# Designing a nanobody against the ribonuclease P protein component

Target, the ribonuclease P protein component from Pseudomonadota: MPFQSAQRLRHKSEFDRVYREARRCGDAYFAIASCNTGRAFPRLGLSIAGRIVGNAVRRNRIKRLIRESFRQHQHELPPVDIVVNARSGARTADNAAIVRSLEKHWRTVIKQCASS

Starting nanobody, numbered sequentially along the chain: EVQLVESGGGVVQPGGSLRLSCAASGFTDDDPYMYWYRQAAGIERELIASIWYNGGAGYVDSVKGRFTISRDNSENTMYLQMNSLRAEDTGLYYCAKPGPGSRGFPINPSNMAYWGQGTLVTVSS

Predicted structure:
């Protein structure tokens, strides 16, 4: 299903703000940065380098998995901007490992916001 | 079952203020989000504000800085404080919640399962 444009970070300045102000978490597969925005809904930015995850085909697969996981969990996510960077562990991970990692990170984002 | 009842609408001059309430009942667990939408004549409902269960608030650009959303979990009530009202703020104001298992993006109002009846706000000189 289409990932709506209002739900994504597109411009460098948006990514830069998240990186500057972020709470962070991560594992061997992903680094996650998130920050408060004052917007009415969560948004997702992807920073997935083909060199890190293999090639364009693998990059597009990993992007699709991240977007689908975000779409399925967005109703419980706080209204923050979230940037997902892929790390080298994602290159060789199967779909199940990628999805489990993402679900763990969504819980961490929720916990980081709930504890404030 | 969830019920949502808005109140607090009325007639106000430009620059004035109103405070809307949305009384919610039937919650068995707190859904993470509640929303305010508004509908001007001849226009589809538009999302204007959201609040996450811990009080995290968000707004669309047209109301940011003028409207404040809040919630009182002890009363199961959400509020919208509207200041510096303008003629273009005239419309029906609805509170809304997603349904169980909803995955839809709130900018599309068809993704909400529960609506109040609406409360009319008229800003006129």
């Amino acid at each position: 299903m289409p990932f709506q444009s209002a739900q994504r970070l597109r411009h460098k300045s948006e990514f830069d703000r998240v990186y500057r102000e972020a709470r962070r978490c991560g594992d061997a597969y992903f680094a996650i940065a998130s920050c408060n925005t004052g917007r009415a809904f969560p948004r997702l930015g992807l920073s997935i380098a083909g060199r890190i995850v293999g090639n364009a085909v693998r990059r597009n697969r990993i992007k699709r998995l991240i977007r689908e996981s975000f779409r399925q969990h967005q109703h419980e996510l706080p209204p923050v901007d979230i940037v997902v960077n892929a790390r080298s562990g994602a290159r060789t991970a199967d779909n199940a490992a990628i999805v489990r990692s993402l679900e763990k990170h969504w819980r961490t984002v929720i916990k980081q916001c709930a504890s404030s | 079952e969830v019920q949502l009842v808005e109140s607090g609408g009325g007639v106000v001059q430009p620059g004035g203020s109103l405070r809307l309430s949305c009384a919610a009942s039937g919650f068995t667990d707190d859904d993470p989000y509640m929303y305010w939408y508004r509908q001007a004549a001849g226009i589809e409902r538009e999302l204007i504000a959201s609040i996450w269960y811990n009080g995290g608030a968000g707004y669309v650009d047209s109301v940011k800085g003028r409207f404040t959303i809040s919630r009182d979990n002890s009363e199961n009530t959400m509020y919208l404080q509207m200041n510096s009202l303008r003629a273009e703020d005239t419309g029906l104001y609805y509170c809304a919640k997603p349904g169980p298992g909803s995955r839809g993006f709130p900018i599309n109002p068809s993704n909400m399962a529960y609506w109040g009846q609406g409360t009319l706000v008229t800003v006129s000189s």

All structures and changes in binding described here are computed predictions, not laboratory measurements.

## N54D

Should N54D, in CDR2, be considered a gain-of-binding variant?

Result: No, it is predicted to lose binding. Binder N54 hydrogen-bonds to the backbone of target C113, whereas the variant cannot be placed reliably on the target. Aspartate adds a charge and lacks asparagine's hydrogen-bond donor, either of which could be responsible. N54 stays.

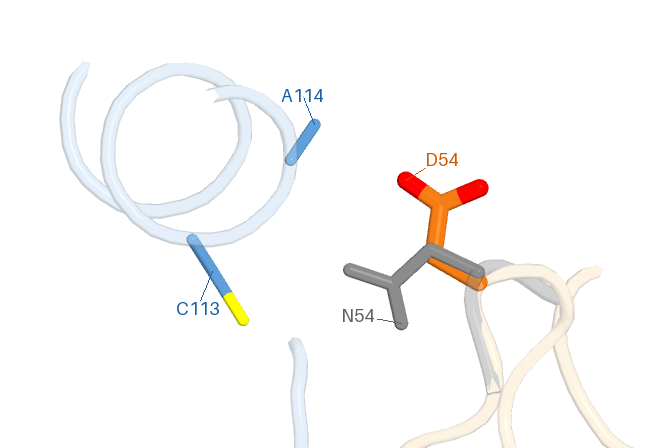
N54D beside target C113 and A114, with the old side chain gray, the new one orange and target residues blue. Throughout, dashed lines are the polar contacts of just the one model drawn; the text follows the consensus of the predictions, so the two can differ.

## Y33I

Would you expect Y33I, in CDR1, to destabilise the complex?

Result: Yes, the complex is predicted to be less stable. Binder Y33 rests against target H75 and P79 and hydrogen-bonds to the L77 backbone. Isoleucine has neither the ring nor the hydroxyl, which may explain why no dependable binding mode emerges. Y33 stays.

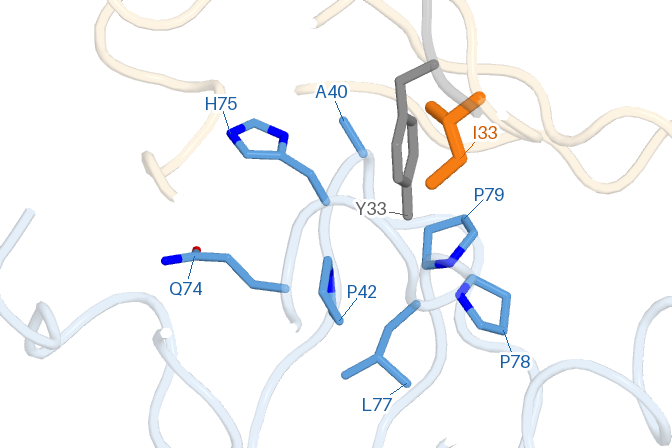
Y33I with target residues including H75, L77 and P79.

## G56L

Does G56L, in CDR2, make a better or a worse binder?

Result: A far better binder, by prediction. Binder G56 only grazes target P79, while leucine packs against it. Covering the nonpolar proline ring with a hydrophobic side chain probably accounts for the gain. G56L is carried forward.

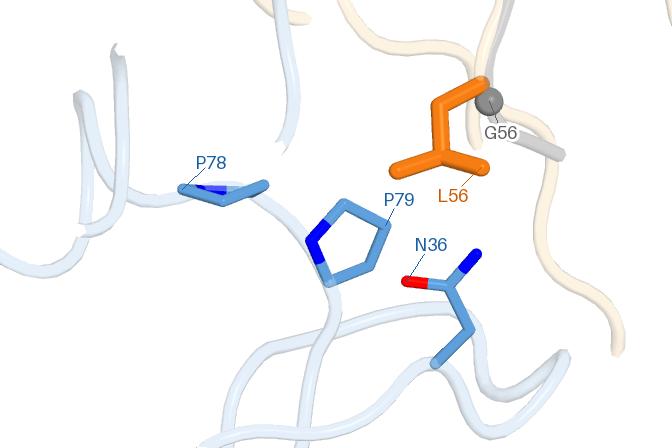
G56L near target N36, P78 and P79.

## P98R

Could P98R, in CDR3, weaken the interaction with the target?

Result: Unlikely; it is predicted to strengthen it. Binder P98 has no lasting contact, but arginine reaches target H75, lying against it and hydrogen-bonding to its backbone. Its length probably helps, though other contacts shift too: binder L47 meets target F41, binder G104 and F105 engage target Q74, and F105 leaves target A6 and F41. P98R is kept.

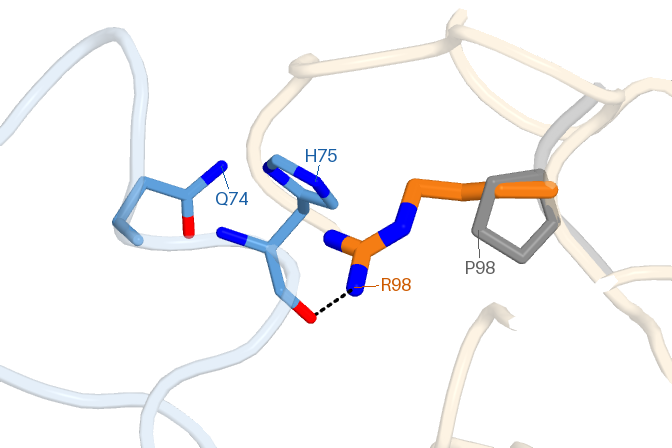
P98R beside target Q74 and H75.

## D31G/Y33K

Should the CDR1 pair D31G/Y33K be considered a gain-of-binding variant?

Result: No, the predicted loss is large. Binder D31 only brushes target H75, and glycine makes no steady contact. Binder K33 hydrogen-bonds to the backbone at target Q74 and L77 but lacks tyrosine's packing against L77 and P79. Binder W52 and L47 also lose contacts. The missing ring is a plausible cause, although the changes are not separated. Neither is kept.

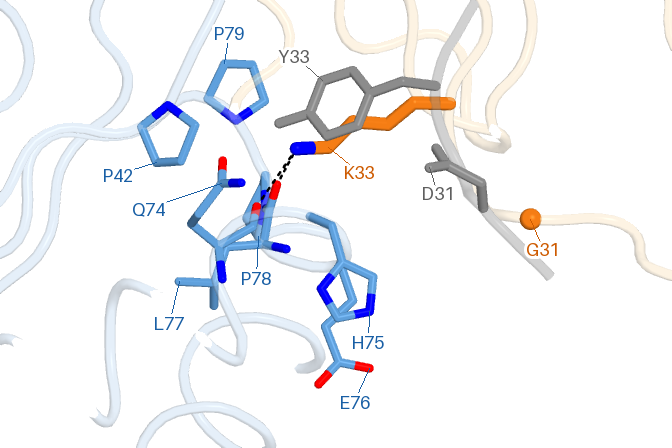
D31G/Y33K with target residues including Q74, H75, L77 and P79.

## F105P/I107L

Would you expect F105P/I107L, in CDR3, to destabilise the complex?

Result: No, the modelled complex is stabilised. Binder P105 retains phenylalanine's contacts with target Q7 and Q74 but gives up F3 and F70. Binder L107 sits against target F41, as isoleucine does. Binder W52, R98 and R103 lose hydrogen bonds to the target backbone, so the contacts do not explain the gain; proline may favor a useful loop shape. Both changes are carried forward.

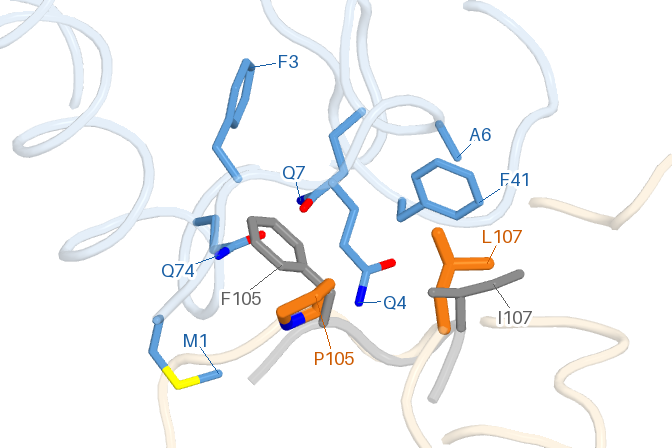
F105P/I107L with target residues including F3, Q7, F41 and Q74.

## Y53F/R103K

Does Y53F/R103K turn the best design so far into a better or a worse binder?

Result: A better binder is predicted. In CDR2, F53 settles against target A114, which tyrosine hardly reaches. In CDR3, K103 preserves arginine's hydrogen bond to target Q72 and its packing with Q72 and H75. A less polar ring may suit alanine's methyl group, but neither change can be credited alone. Both are kept.

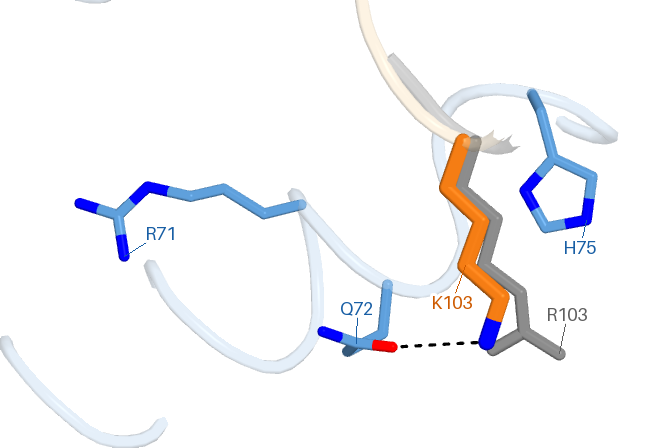
R103K beside target R71, Q72 and H75.

## F53L/G104L

Could F53L/G104L weaken the interaction?

Result: Yes, it is expected to weaken it. Binder L53 loses the ring's contact with target A114, perhaps for lack of reach. In CDR3, L104 only skims target Q74, as glycine does, and neighboring P105 comes away from Q74. Binder R98 regains its hydrogen bond to the target H75 backbone without rescuing the variant. Both changes are dropped.

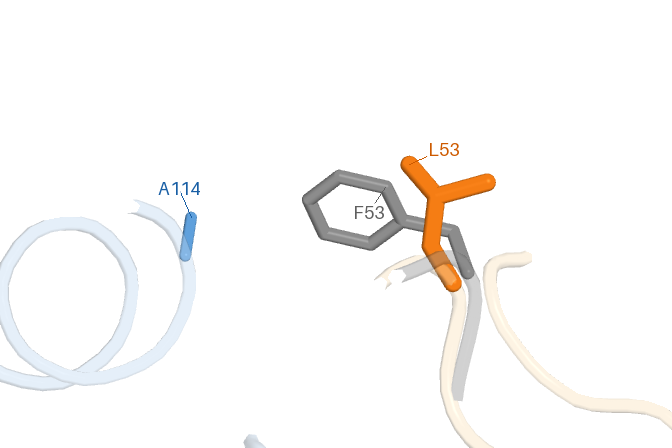
F53L beside target A114.

## L56M/R98Q

Should L56M/R98Q be considered a gain-of-binding variant?

Result: No, computed binding falls. Binder M56 keeps leucine's contact with target P79 and adds C113, but binder Q98 scarcely reaches target H75. Losing arginine's packing may outweigh anything methionine adds, though the pair leaves this open. L56 and R98 stay.

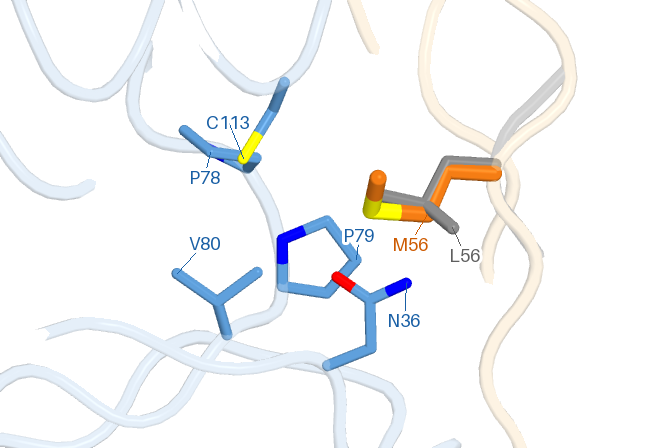
L56M with target residues including P79 and C113.

## R98S

Would you expect R98S to destabilise the complex?

Result: Yes, destabilisation is predicted. Serine loses arginine's contact with target H75, and binder K103 loses its hydrogen bond to target Q72. This isolated change suggests that position 98 needs a long side chain to reach the target helix. R98 is retained.

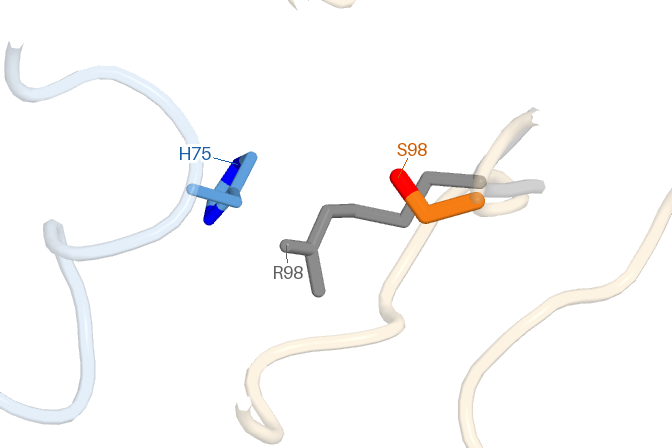
R98S beside target H75.

## S50F

Does S50F, in CDR2, give a better or a worse binder?

Result: A far worse binder is predicted. Binder S50 fits against target A40 and hydrogen-bonds to its backbone. Phenylalanine spreads over target G38, R39, A40 and P79 but cannot make that bond. The backbone pairing of binder Y59 with target G38 also disappears, as does binder L47's contact with A40. The ring probably disrupts a close fit that added packing cannot replace. S50 stays.

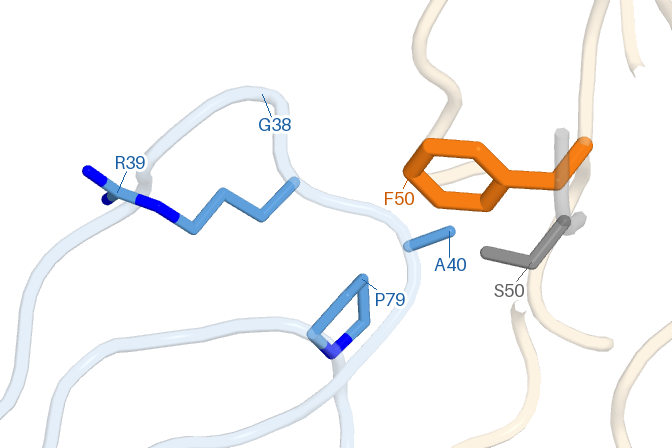
S50F among target G38, R39, A40 and P79.

## P32E/R98K

Could P32E/R98K weaken the interaction?

Result: Yes, the modelled interaction is weaker. In CDR1, P32 lies against target E76. Glutamate touches both H75 and E76 but brings like charges together. Binder K98, although still positive, largely loses arginine's contact with target H75, and binder F53 and P105 lose packing too. Repulsion and shorter reach may both contribute. Neither change is kept.

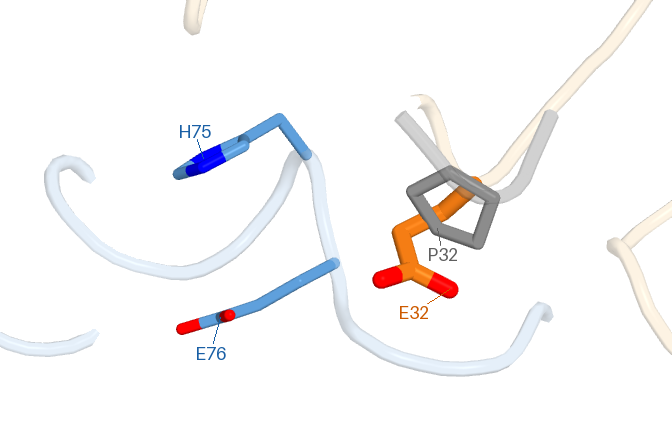
P32E beside target H75 and E76.

## Y33F/Y35H

Should Y33F/Y35H, in CDR1, be considered a gain-of-binding variant?

Result: No, it is expected to lose binding. Binder F33 packs along target L77, P78 and P79 but loses tyrosine's H75 contact and its hydrogen bond to the L77 backbone. Binder H35 gives up a faint contact with target A40. The Y33 hydroxyl probably matters, though Y35H may share the blame. Both tyrosines stay.

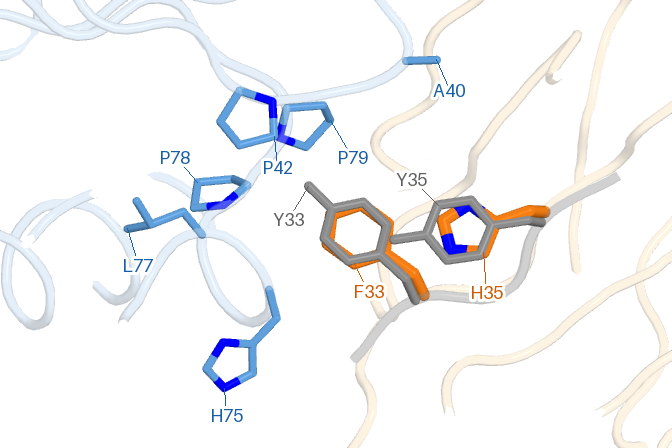
Y33F/Y35H with target residues including A40, H75, L77 and P79.

## W52M/G104L

Would you expect W52M/G104L to destabilise the complex?

Result: Yes, predicted stability drops sharply. In CDR2, W52 spans target loop residues L77, P78 and P79 and helix residues I110, C113 and A114, and hydrogen-bonds to the E76 backbone. Methionine holds only P78, and binder P32, Y33 and F53 also lose contacts. Binder L104 lacks even glycine's light touch on target Q74. Removing the broad indole is the likelier cause, though it is not tested alone. Both changes are dropped.

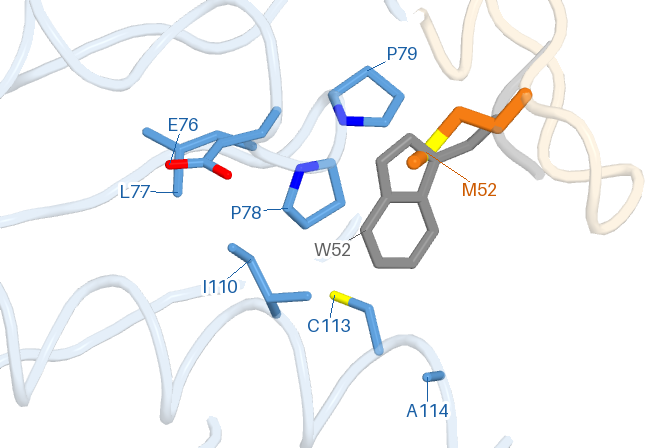
W52M among target E76, L77, P78, P79, I110, C113 and A114.

## L56I

Does L56I make a better or a worse binder?

Result: Neither; predicted binding stays comparable. Both side chains rest on target P79, suggesting that hydrophobic bulk matters more here than where the chain branches. The best design so far keeps L56.

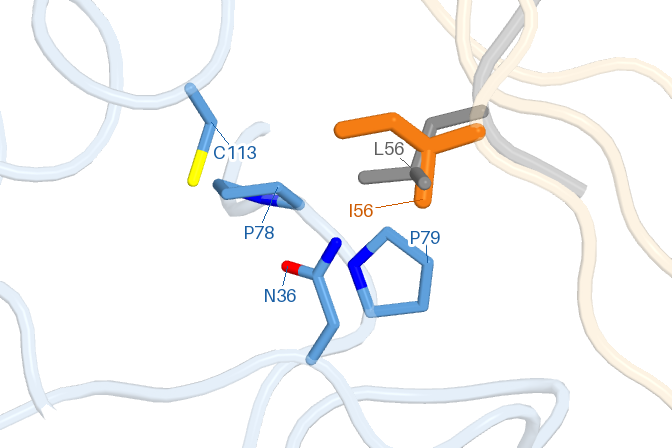
L56I near target N36, P78, P79 and C113.

## G58E/K103H

Could G58E/K103H weaken the interaction?

Result: Yes, it is predicted to weaken it greatly. In CDR2, G58 lightly touches target G38, R39 and A40, while binder K103 engages target Q72 and H75. The variant's placement is too uncertain to read new contacts from. Glutamate may crowd the target loop, or histidine may lack lysine's reach. Neither is kept.

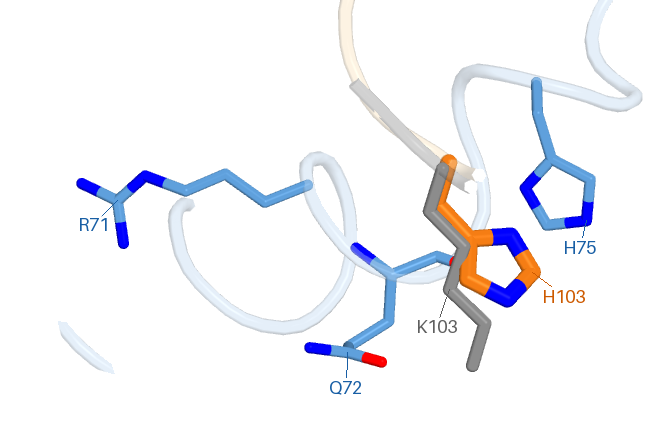
K103H near target R71, Q72 and H75, with the variant laid onto the earlier design's pose.

## G58F

Should G58F be considered a gain-of-binding variant?

Result: No, a large loss of binding is predicted. Phenylalanine packs against target R39 and A40, which glycine only grazes. However, binder S50 loses its hydrogen bond to the A40 backbone, and binder L47 and Y33 come away from target A40 and L77, respectively. New hydrogen bonds from binder N54 and R98 do not compensate. As with S50F, bulk beside this loop appears to disturb the fit. G58 stays.

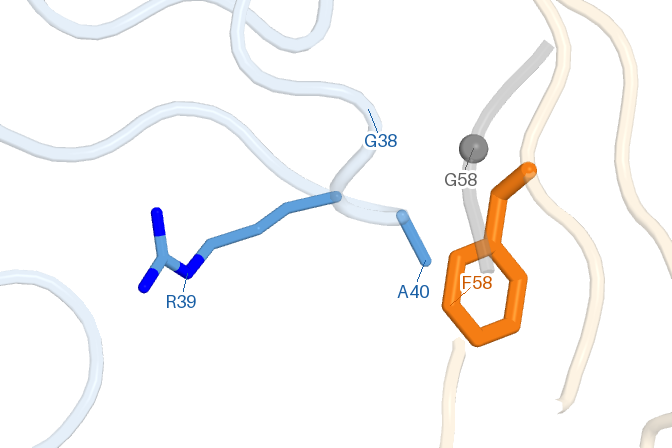
G58F beside target G38, R39 and A40.

## Y53F/G56L/P98R/R103K/F105P/I107L

The best design overall combines these changes and is predicted to bind far better than the starting nanobody, with a confidently modelled interface.

Final sequence: EVQLVESGGGVVQPGGSLRLSCAASGFTDDDPYMYWYRQAAGIERELIASIWFNGLAGYVDSVKGRFTISRDNSENTMYLQMNSLRAEDTGLYYCAKRGPGSKGPPLNPSNMAYWGQGTLVTVSS

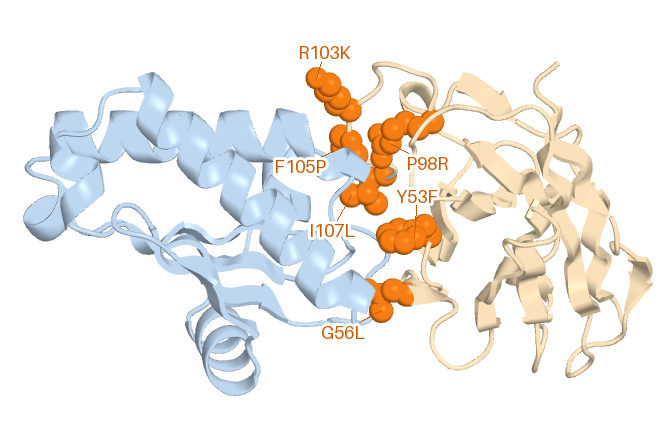
The whole final complex, with the target pale blue, the binder pale orange and side chains that differ from the start as orange spheres.

What does this target want from a binder? Around target L77 to P79 and the adjacent helix, the predictions favor aromatic and hydrophobic side chains: binder W52 and Y33, which combine packing with hydrogen bonds to the target backbone, and leucine or isoleucine at 56. Binder N54 is preferred to aspartate beside target C113, and a long arginine at 98 does best against target H75.

Other preferences rest on paired changes: binder F53 against target A114, binder K103 against target Q72 and H75, binder P105 against target Q7 and Q74, and binder L107 against target F41.

Beside target G38 to A40, the predictions favor small residues, binder S50 and G58, which seem to leave room for hydrogen bonds to the target backbone. They argue against bulky rings there, against removing the rings at binder positions 33 and 52 or shortening 98, and, less certainly, against a negative charge next to target E76.